# Side-chain swaps in a minibinder against a transcriptional regulator

The target is a transcriptional regulator, possibly just one domain of it: MNNIDDRTAIELTADIVSAYVGNNPLPAAGLPDLIASVSASVRKLAGASAVKESVAQTPAVNPKRSVFPDYIVCLEDGKKFKSLKRHLSTDHGLTPDEYRAKWGLAPDYPMVAPSYSATRSALAKSSGLGRKPAVAAPAKAAKRKAKS

The starting minibinder: SYFMRVVERQARELARGSRRVARLFVEGSRRLLRVVRERAGPHPSEDTQRVLFLLNHLLFKIMMIMGLEMTEETFRRVVRALEDILEDYIAKSN

Predicted starting complex, target first:
């Protein structure tokens, strides 16, 4: 039987309530019931089995909606970047591989916004490499960039 | 005490937004400390002290985020819920 101790259960309760209040609208009148409910739920789980500390690791945005043509939203803090690698190293101490593993991302999850990569590829294509833009396959994307 | 020094620093931060919020926070923190002194005595264990700091930090964040809109009645209920958690912890630890 794997039990977490009572102090760890209170740490989880505090972390869950803190994250919930900081990220979700909740009337102040609802706080006493939230605290009691989270405390009771964590204590029940502590009696059954340990729960990993993934609560403090909630992504800032939905990972499936974190990659945009012009930027990538960092799952650590919700900030937008053209390239994540330097930001992860400087501000979070993570390599791209560690970041992908932490958030369960595919090995090919981009570290550079597709439009930024496409811009570099477009420079190479202006050298005569000619190929269809994969990121601009939809007519909508072509309208945004192909006006010229 | 070290706990009250932490509470005083947190209260000064809250007072930048509202002196009322800061006053309520200090009251809540003192109520939590009183639970420890009454239920665990003058020399609480290291773990009991850590739990006191955890719950006080939770109260601080609640007051930072929602303190301006919080009625005194809701505040008392929030603190009561935290006191209940602390009392239960101390009872199980003894």
């Amino acid at each position: 039987m794997n039990n977490i101790d009572d102090r760890t259960a209170i740490e989880l309760t505090a972390d869950i309530v803190s994250a919930y209040v900081g990220n979700n609208p909740l009337p102040a009148a609802g706080l006493p019931d939230l605290i009691a409910s989270v405390s009771a739920s964590v204590r029940k789980l502590a009696g059954a089995s340990a729960v990993k500390e993934s609560v403090a690791q909630t992504p800032a945005v939905n990972p499936k909606r974190s990659v945009f043509p012009d930027y990538i939203v960092c799952l650590e803090d919700g900030k937008k970047f053209k390239s994540l690698k330097r930001h992860l190293s400087t501000d979070h101490g993570l390599t791209p591989d560690e970041y992908r593993a932490k958030w369960g991302l595919a090995p090919d999850y981009p570290m550079v916004a597709p439009s930024y990569s496409a811009t570099r590829s477009a420079l190479a294509k202006s050298s005569g490499l000619g190929r269809k833009p994969a990121v601009a396959a939809p007519a909508k994307a072509a309208k945004r960039k192909a006006k010229s | 005490s070290y706990f009250m020094r932490v509470v005083e620093r947190q209260a000064r931060e809250l007072a930048r937004g509202s002196r009322r919020v800061a006053r309520l926070f200090v009251e809540g923190s003192r109520r939590l400390l009183r639970v420890v002194r009454e239920r665990a005595g003058p020399h609480p264990s290291e773990d009991t002290q850590r739990v006191l700091f955890l719950l006080n930090h939770l109260l601080f964040k609640i007051m930072m985020i929602m303190g301006l809109e919080m009625t005194e009645e809701t505040f008392r209920r929030v603190v009561r819920a935290l006191e209940d958690i602390l009392e239960d912890y101390i009872a199980k630890s003894n």

Every structure here is a computational prediction, and every outcome is calculated from the modelled interface rather than measured.

1. The first swap is Y89E, in helix 4 of the binder, where the tyrosine lies against the target's D6, R7 and I10. The variant ranks worse, so the starting design remains the running best. No reliable pose emerges, which leaves the reason to inference: glutamate gives up the broad ring that covers these residues, and it may bring a negative charge too near D6.

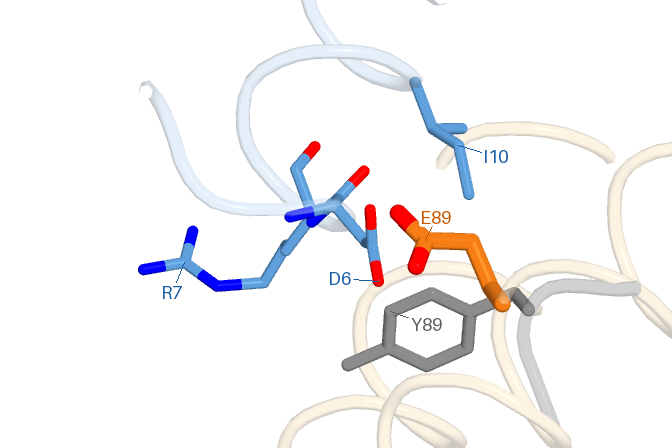
Y89E beside target D6, R7 and I10, laid onto the earlier pose, with the old side chain gray, the new one orange and target residues blue. In every panel, a dashed line is a polar contact in that particular model; the text follows the consensus of the predictions, so the two can differ.

2. D88Y replaces the neighbouring aspartate, which forms a salt bridge with the target's R43. This is predicted to impair binding, and D88 stays. The binder cannot be placed with confidence, but the likely cost is the charge pair, which a bulky, neutral tyrosine cannot supply.

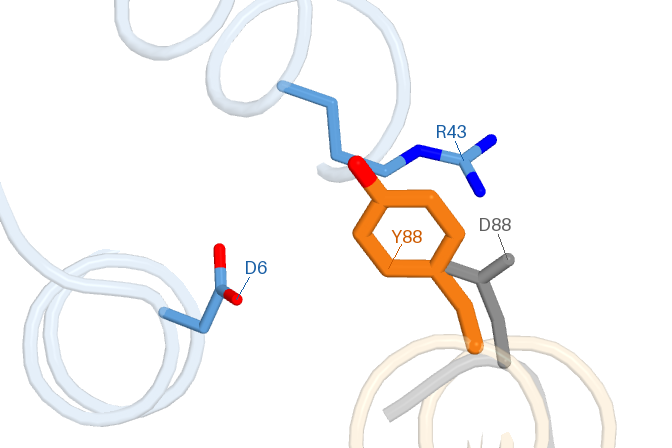
D88Y, shown with D6 and R43 of the target.

3. I85V trims one carbon from a helix 4 isoleucine that touches target I10 and S39. It scores below the running best and is dropped. The pose is uncertain, so valine's contacts are unknown. Both side chains are hydrophobic and branched at the beta carbon, which suggests that isoleucine's extra reach is what counts.

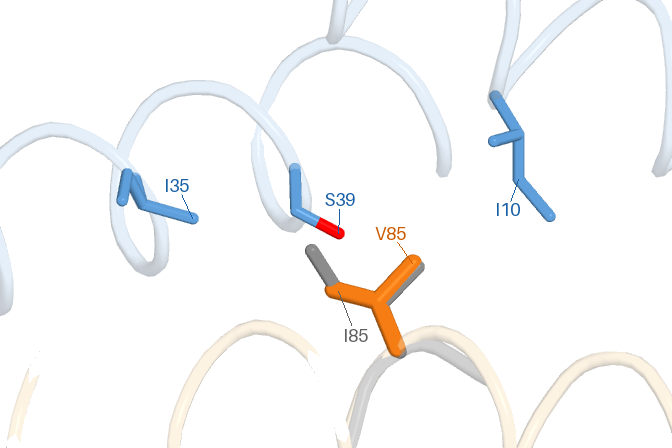
I85V laid onto the earlier pose, with target I10, I35 and S39.

4. A81M puts a long, flexible side chain where a helix 4 alanine meets the target's I35. The swap is expected to hurt, and alanine is retained. Again there is no dependable pose. If a methyl group already reaches the target here, methionine probably has too little room and pushes the surfaces apart.

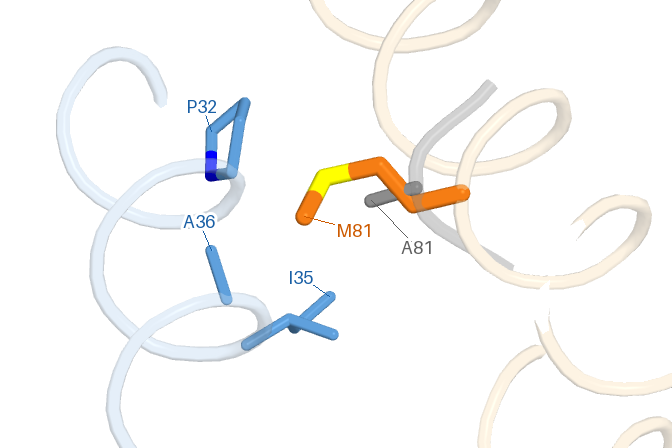
A81M next to the target's P32, I35 and A36.

5. S93N changes a serine at the end of helix 4 that has no consistent contact with the target. The variant ranks better and becomes the running best. N93 rests against target D6 and forms a hydrogen bond to it. The longer amide side chain apparently reaches a carboxylate that serine cannot engage steadily, which may help secure this end of the helix.

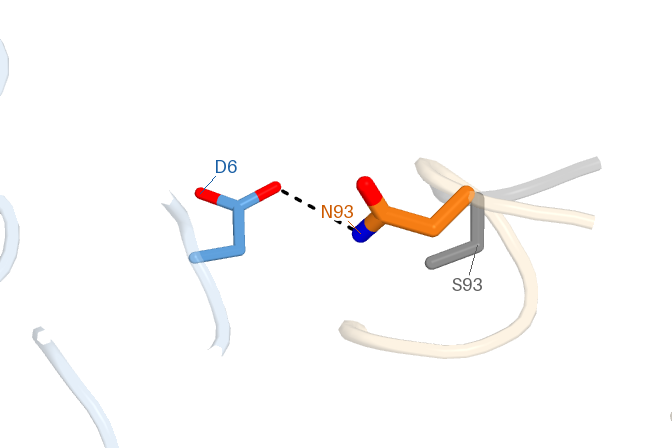
S93N with the target's D6.

6. D88E lengthens the binder's aspartate, which in the running best only grazes target R43. The ranking is essentially unchanged, and the swap is not kept. E88 makes a salt bridge with R43, and the binder's K92 now contacts target D6 and pairs with its charge. These additions bring no evident benefit, perhaps because ordering long, flexible side chains and stripping their water costs about as much as the pairing returns.

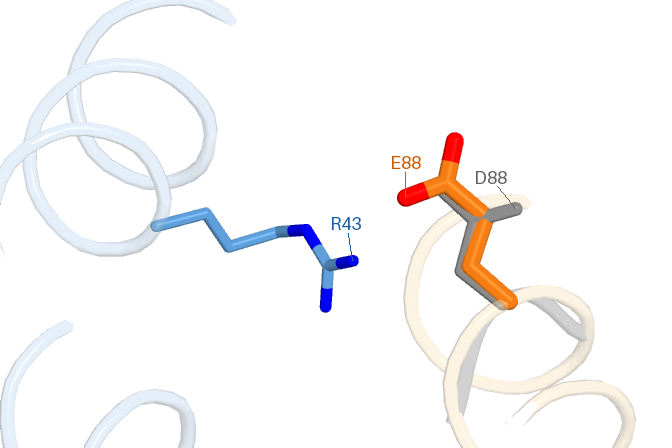
D88E and target R43, with the old binder laid onto the new pose.

7. L54T is in helix 3, where the leucine lies against the target's E11. It outperforms the running best in silico by a wide margin and is carried forward with S93N. T54 still touches E11 and also meets target I10. A shorter side chain gaining a neighbour suggests that the helix can settle closer, and a hydroxyl may suit the charged E11 better than leucine does. Even so, this modest change in contacts does not fully explain so large an effect.

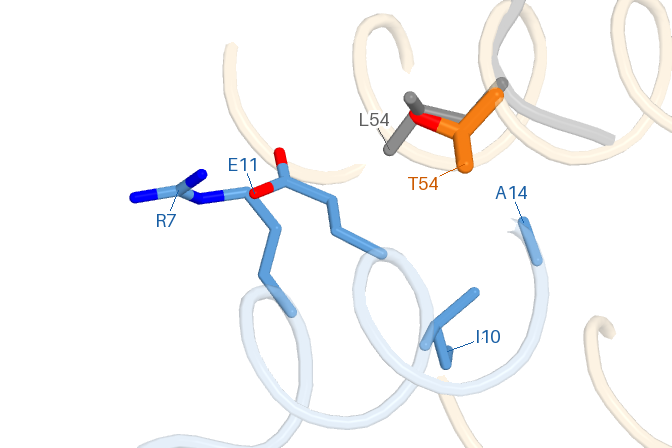
L54T among target residues R7, I10, E11 and A14.

8. One turn along helix 3, L58A cuts back a leucine that sits on target A14, V17 and S18. The variant ranks far worse, so L58 stays. The prediction gives no trustworthy pose. Leucine probably fills a shallow, largely nonpolar patch formed by these short side chains, and alanine would leave a gap in the middle of the interface.

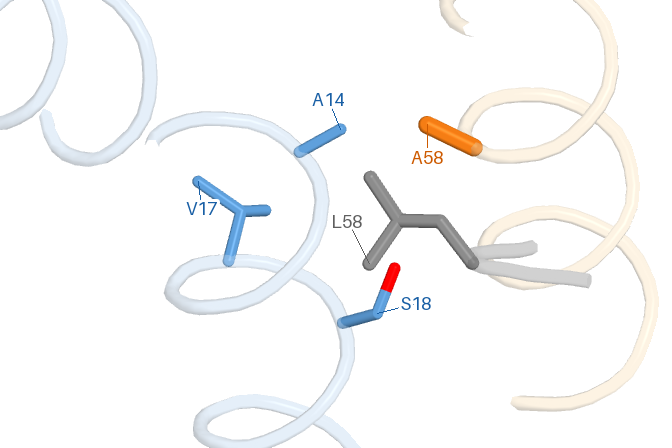
L58A with A14, V17 and S18 of the target.

9. Y89F removes only the hydroxyl from the tyrosine covering target D6, R7 and I10. It scores level with the running best and is not adopted. F89 keeps the same partners, although elsewhere the binder's M66 loses touch with target P27 and L31. Taken with Y89E, this suggests that the ring does the useful work and the hydroxyl is dispensable.

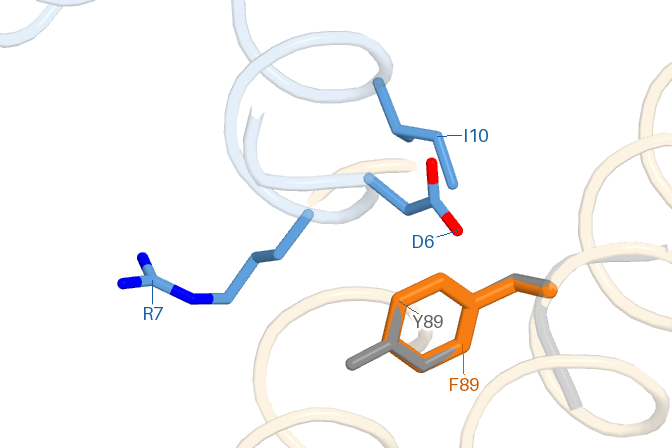
Y89F with target D6, R7 and I10, the old binder laid onto the new pose.

10. R77E reverses the charge of a helix 4 arginine that leans on target P32 and forms a salt bridge with target D33. Predicted binding is about the same, and R77 remains. Glutamate keeps the P32 contact and loses the bridge. That charge pair therefore seems to contribute little, while the aliphatic stem of either side chain can presumably lie against the proline.

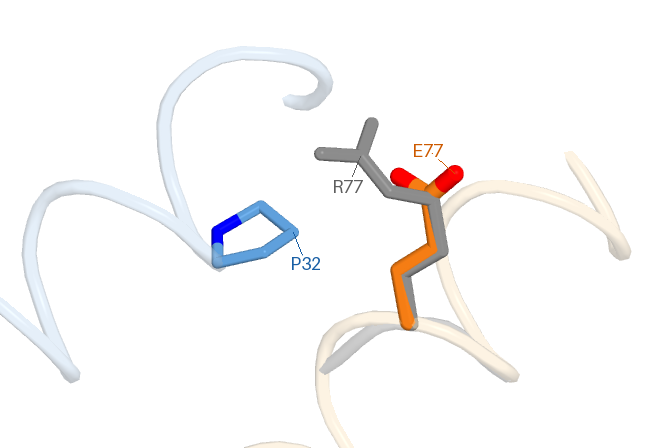
R77E beside target P32, with the old binder laid onto the new pose.

11. R50A shortens a helix 3 arginine that pairs with target E11 but also lies against target R7, bringing two positive charges together. The swap is expected neither to help nor to hurt, and it is set aside. A50 still touches R7. An attraction and a repulsion disappear together, so they may cancel, or both may be weak.

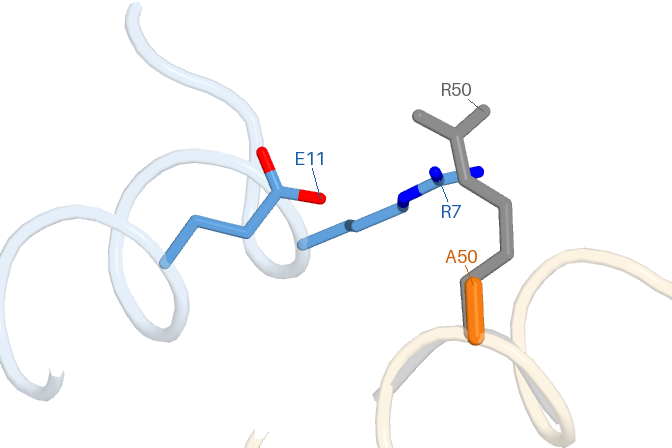
R50A with the target's R7 and E11.

12. Y89S puts a small polar residue in place of the ring over target D6, R7 and I10. It underperforms in silico, and tyrosine is retained. S89 forms a hydrogen bond to D6, but the ring's packing is gone and the binder shifts. Its D88 loses the salt bridge to target R43 and ends up near the similarly charged D6. The new hydrogen bond appears to be a poor trade for an aromatic surface.

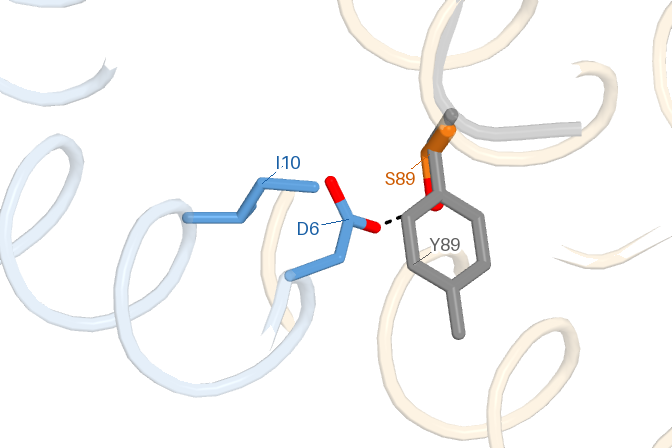
Y89S with target D6 and I10, the old binder laid onto the new pose.

13. R50Y places an aromatic residue where arginine flanks target R7 and bridges to target E11. The variant ranks about the same, leaving the running best as it is. Y50 touches both residues and forms a hydrogen bond to E11. Meanwhile the binder's T54 loses its E11 contact, and its R77 loses the bridge to target D33. Gains and losses may balance, though the alanine result suggests that position 50 is simply tolerant.

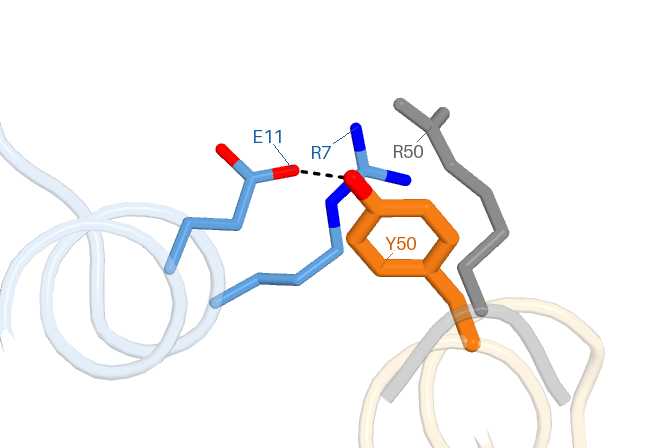
R50Y alongside target R7 and E11.

14. E87R reverses the charge of a helix 4 glutamate with no lasting target contact. There is no appreciable change in rank, and E87 stays. Arginine finds no steady partner either, as one would expect of a position outside the interface. A salt bridge appears between binder K92 and target D6, but as in step 6 it comes without a predicted gain.

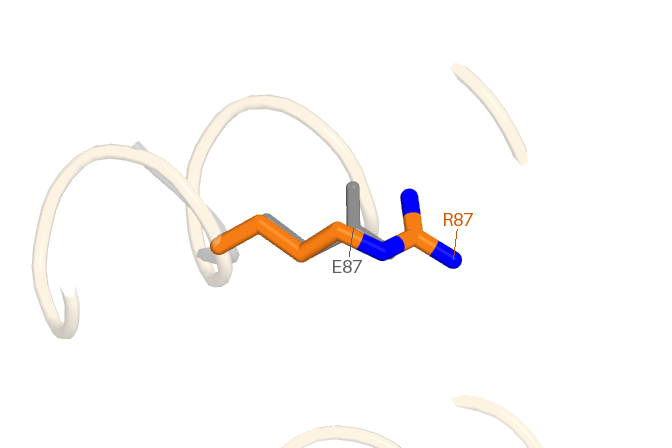
E87R, with no target residue near enough to be drawn.

15. I62L moves the branch point of a helix 3 side chain that touches the target's L31. The swap is predicted to improve binding and joins S93N and L54T in the running best. L62 lies against target V21 instead of L31. The two isomers are alike in size and hydrophobicity, so shape is the likely cause, possibly helped by leucine's greater preference for a helix.

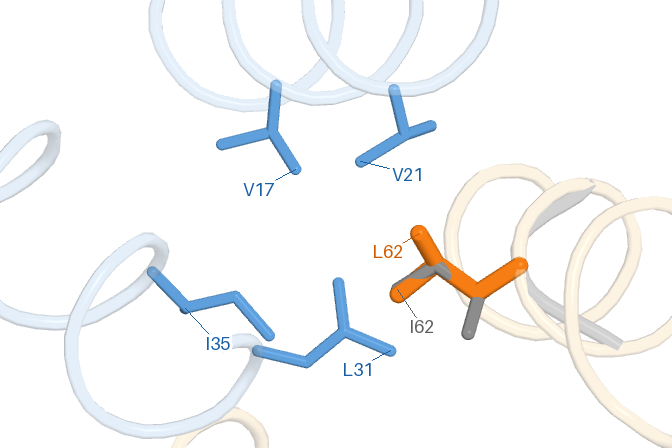
I62L among target V17, V21, L31 and I35, with the old binder laid onto the new pose.

16. R50A is now made in the design carrying L62, where the arginine still sits against target R7 but no longer bridges to E11. It scores on a par with the running best and is not kept. Alanine preserves the R7 contact and removes the neighbouring positive charge. With no salt bridge lost this time, the result suggests that the repulsion is mild.

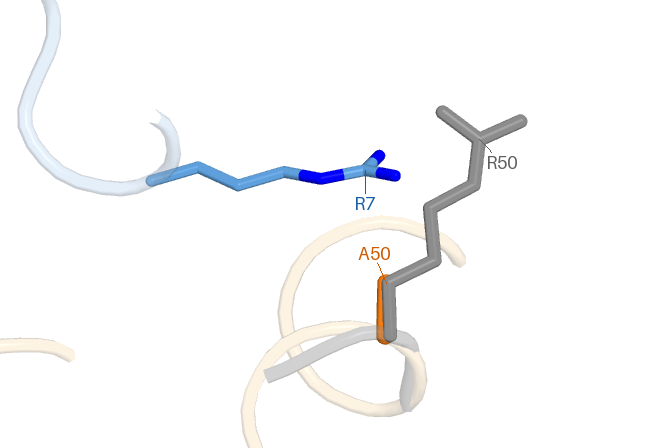
R50A next to target R7.

17. K92L replaces a helix 4 lysine whose positive charge lies near the target's R43. The ranking holds steady, and K92 is retained. L92 only brushes target D6 and R43, and the binder's M66 loses its contact with target L26. Relieving this like-charge pairing seems to be worth little, perhaps because water already screens it, and leucine finds scant surface to cover.

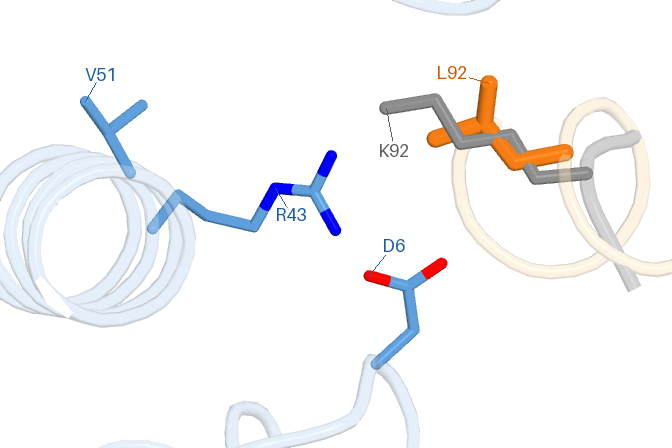
K92L with the target's D6, R43 and V51.

18. R77E is repeated in the current running best, where the arginine touches target P32 without bridging to D33. The predicted effect is neutral, so R77 stays. E77 keeps the proline contact, while the binder moves on the target and its T54 regains contact with target I10. As in step 10, the sign of the charge at position 77 appears unimportant.

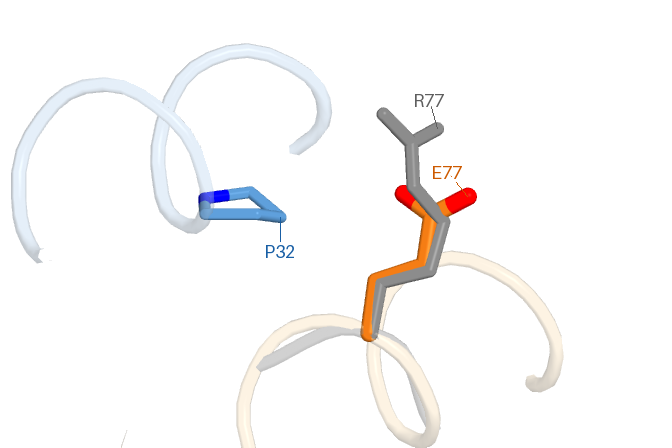
R77E and the target's P32, with the old binder laid onto the new pose.

The best design overall is L54T/I62L/S93N, which ranks far better than the start: SYFMRVVERQARELARGSRRVARLFVEGSRRLLRVVRERAGPHPSEDTQRVLFTLNHLLFKLMMIMGLEMTEETFRRVVRALEDILEDYIAKNN

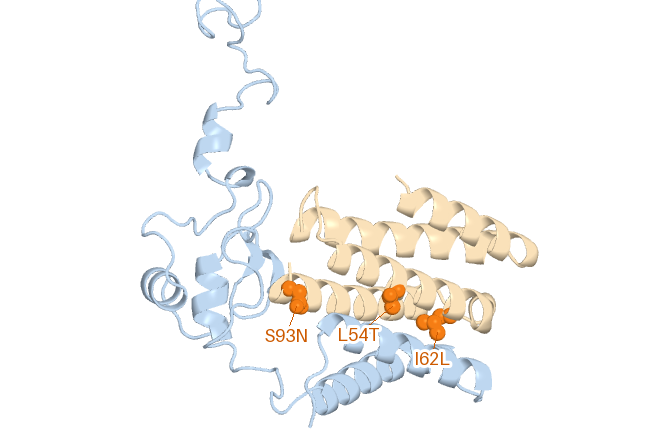
The whole final complex, with the target pale blue, the binder pale orange and the side chains of L54T/I62L/S93N as orange spheres.

Against this target, the predictions favor closely fitted hydrophobic side chains on binder helices 3 and 4. They call for leucine at 58 over target A14 and V17, leucine at 62 against V21, isoleucine at 85 against I10 and S39, and a small residue at 81 facing I35. Position 89 needs an aromatic ring over target D6, R7 and I10, with tyrosine and phenylalanine ranking alike. The binder's V51, L55, M66, V78 and L82 extend the modelled hydrophobic surface, though no swap tests them.

Where the target presents charges, the predictions favor threonine over leucine at 54 beside E11, which is the largest gain, along with asparagine at 93 to hydrogen-bond with D6 and either acidic residue at 88 for R43. Binder positions 50, 77, 87 and 92 accept the swaps tried without benefit, so an extra salt bridge or one less like-charge neighbour need not raise the rank. The changes they disfavor are cutting back L58 above all, as well as shortening I85, losing the ring at 89, crowding position 81 and trading the acid at 88 for a bulky neutral residue.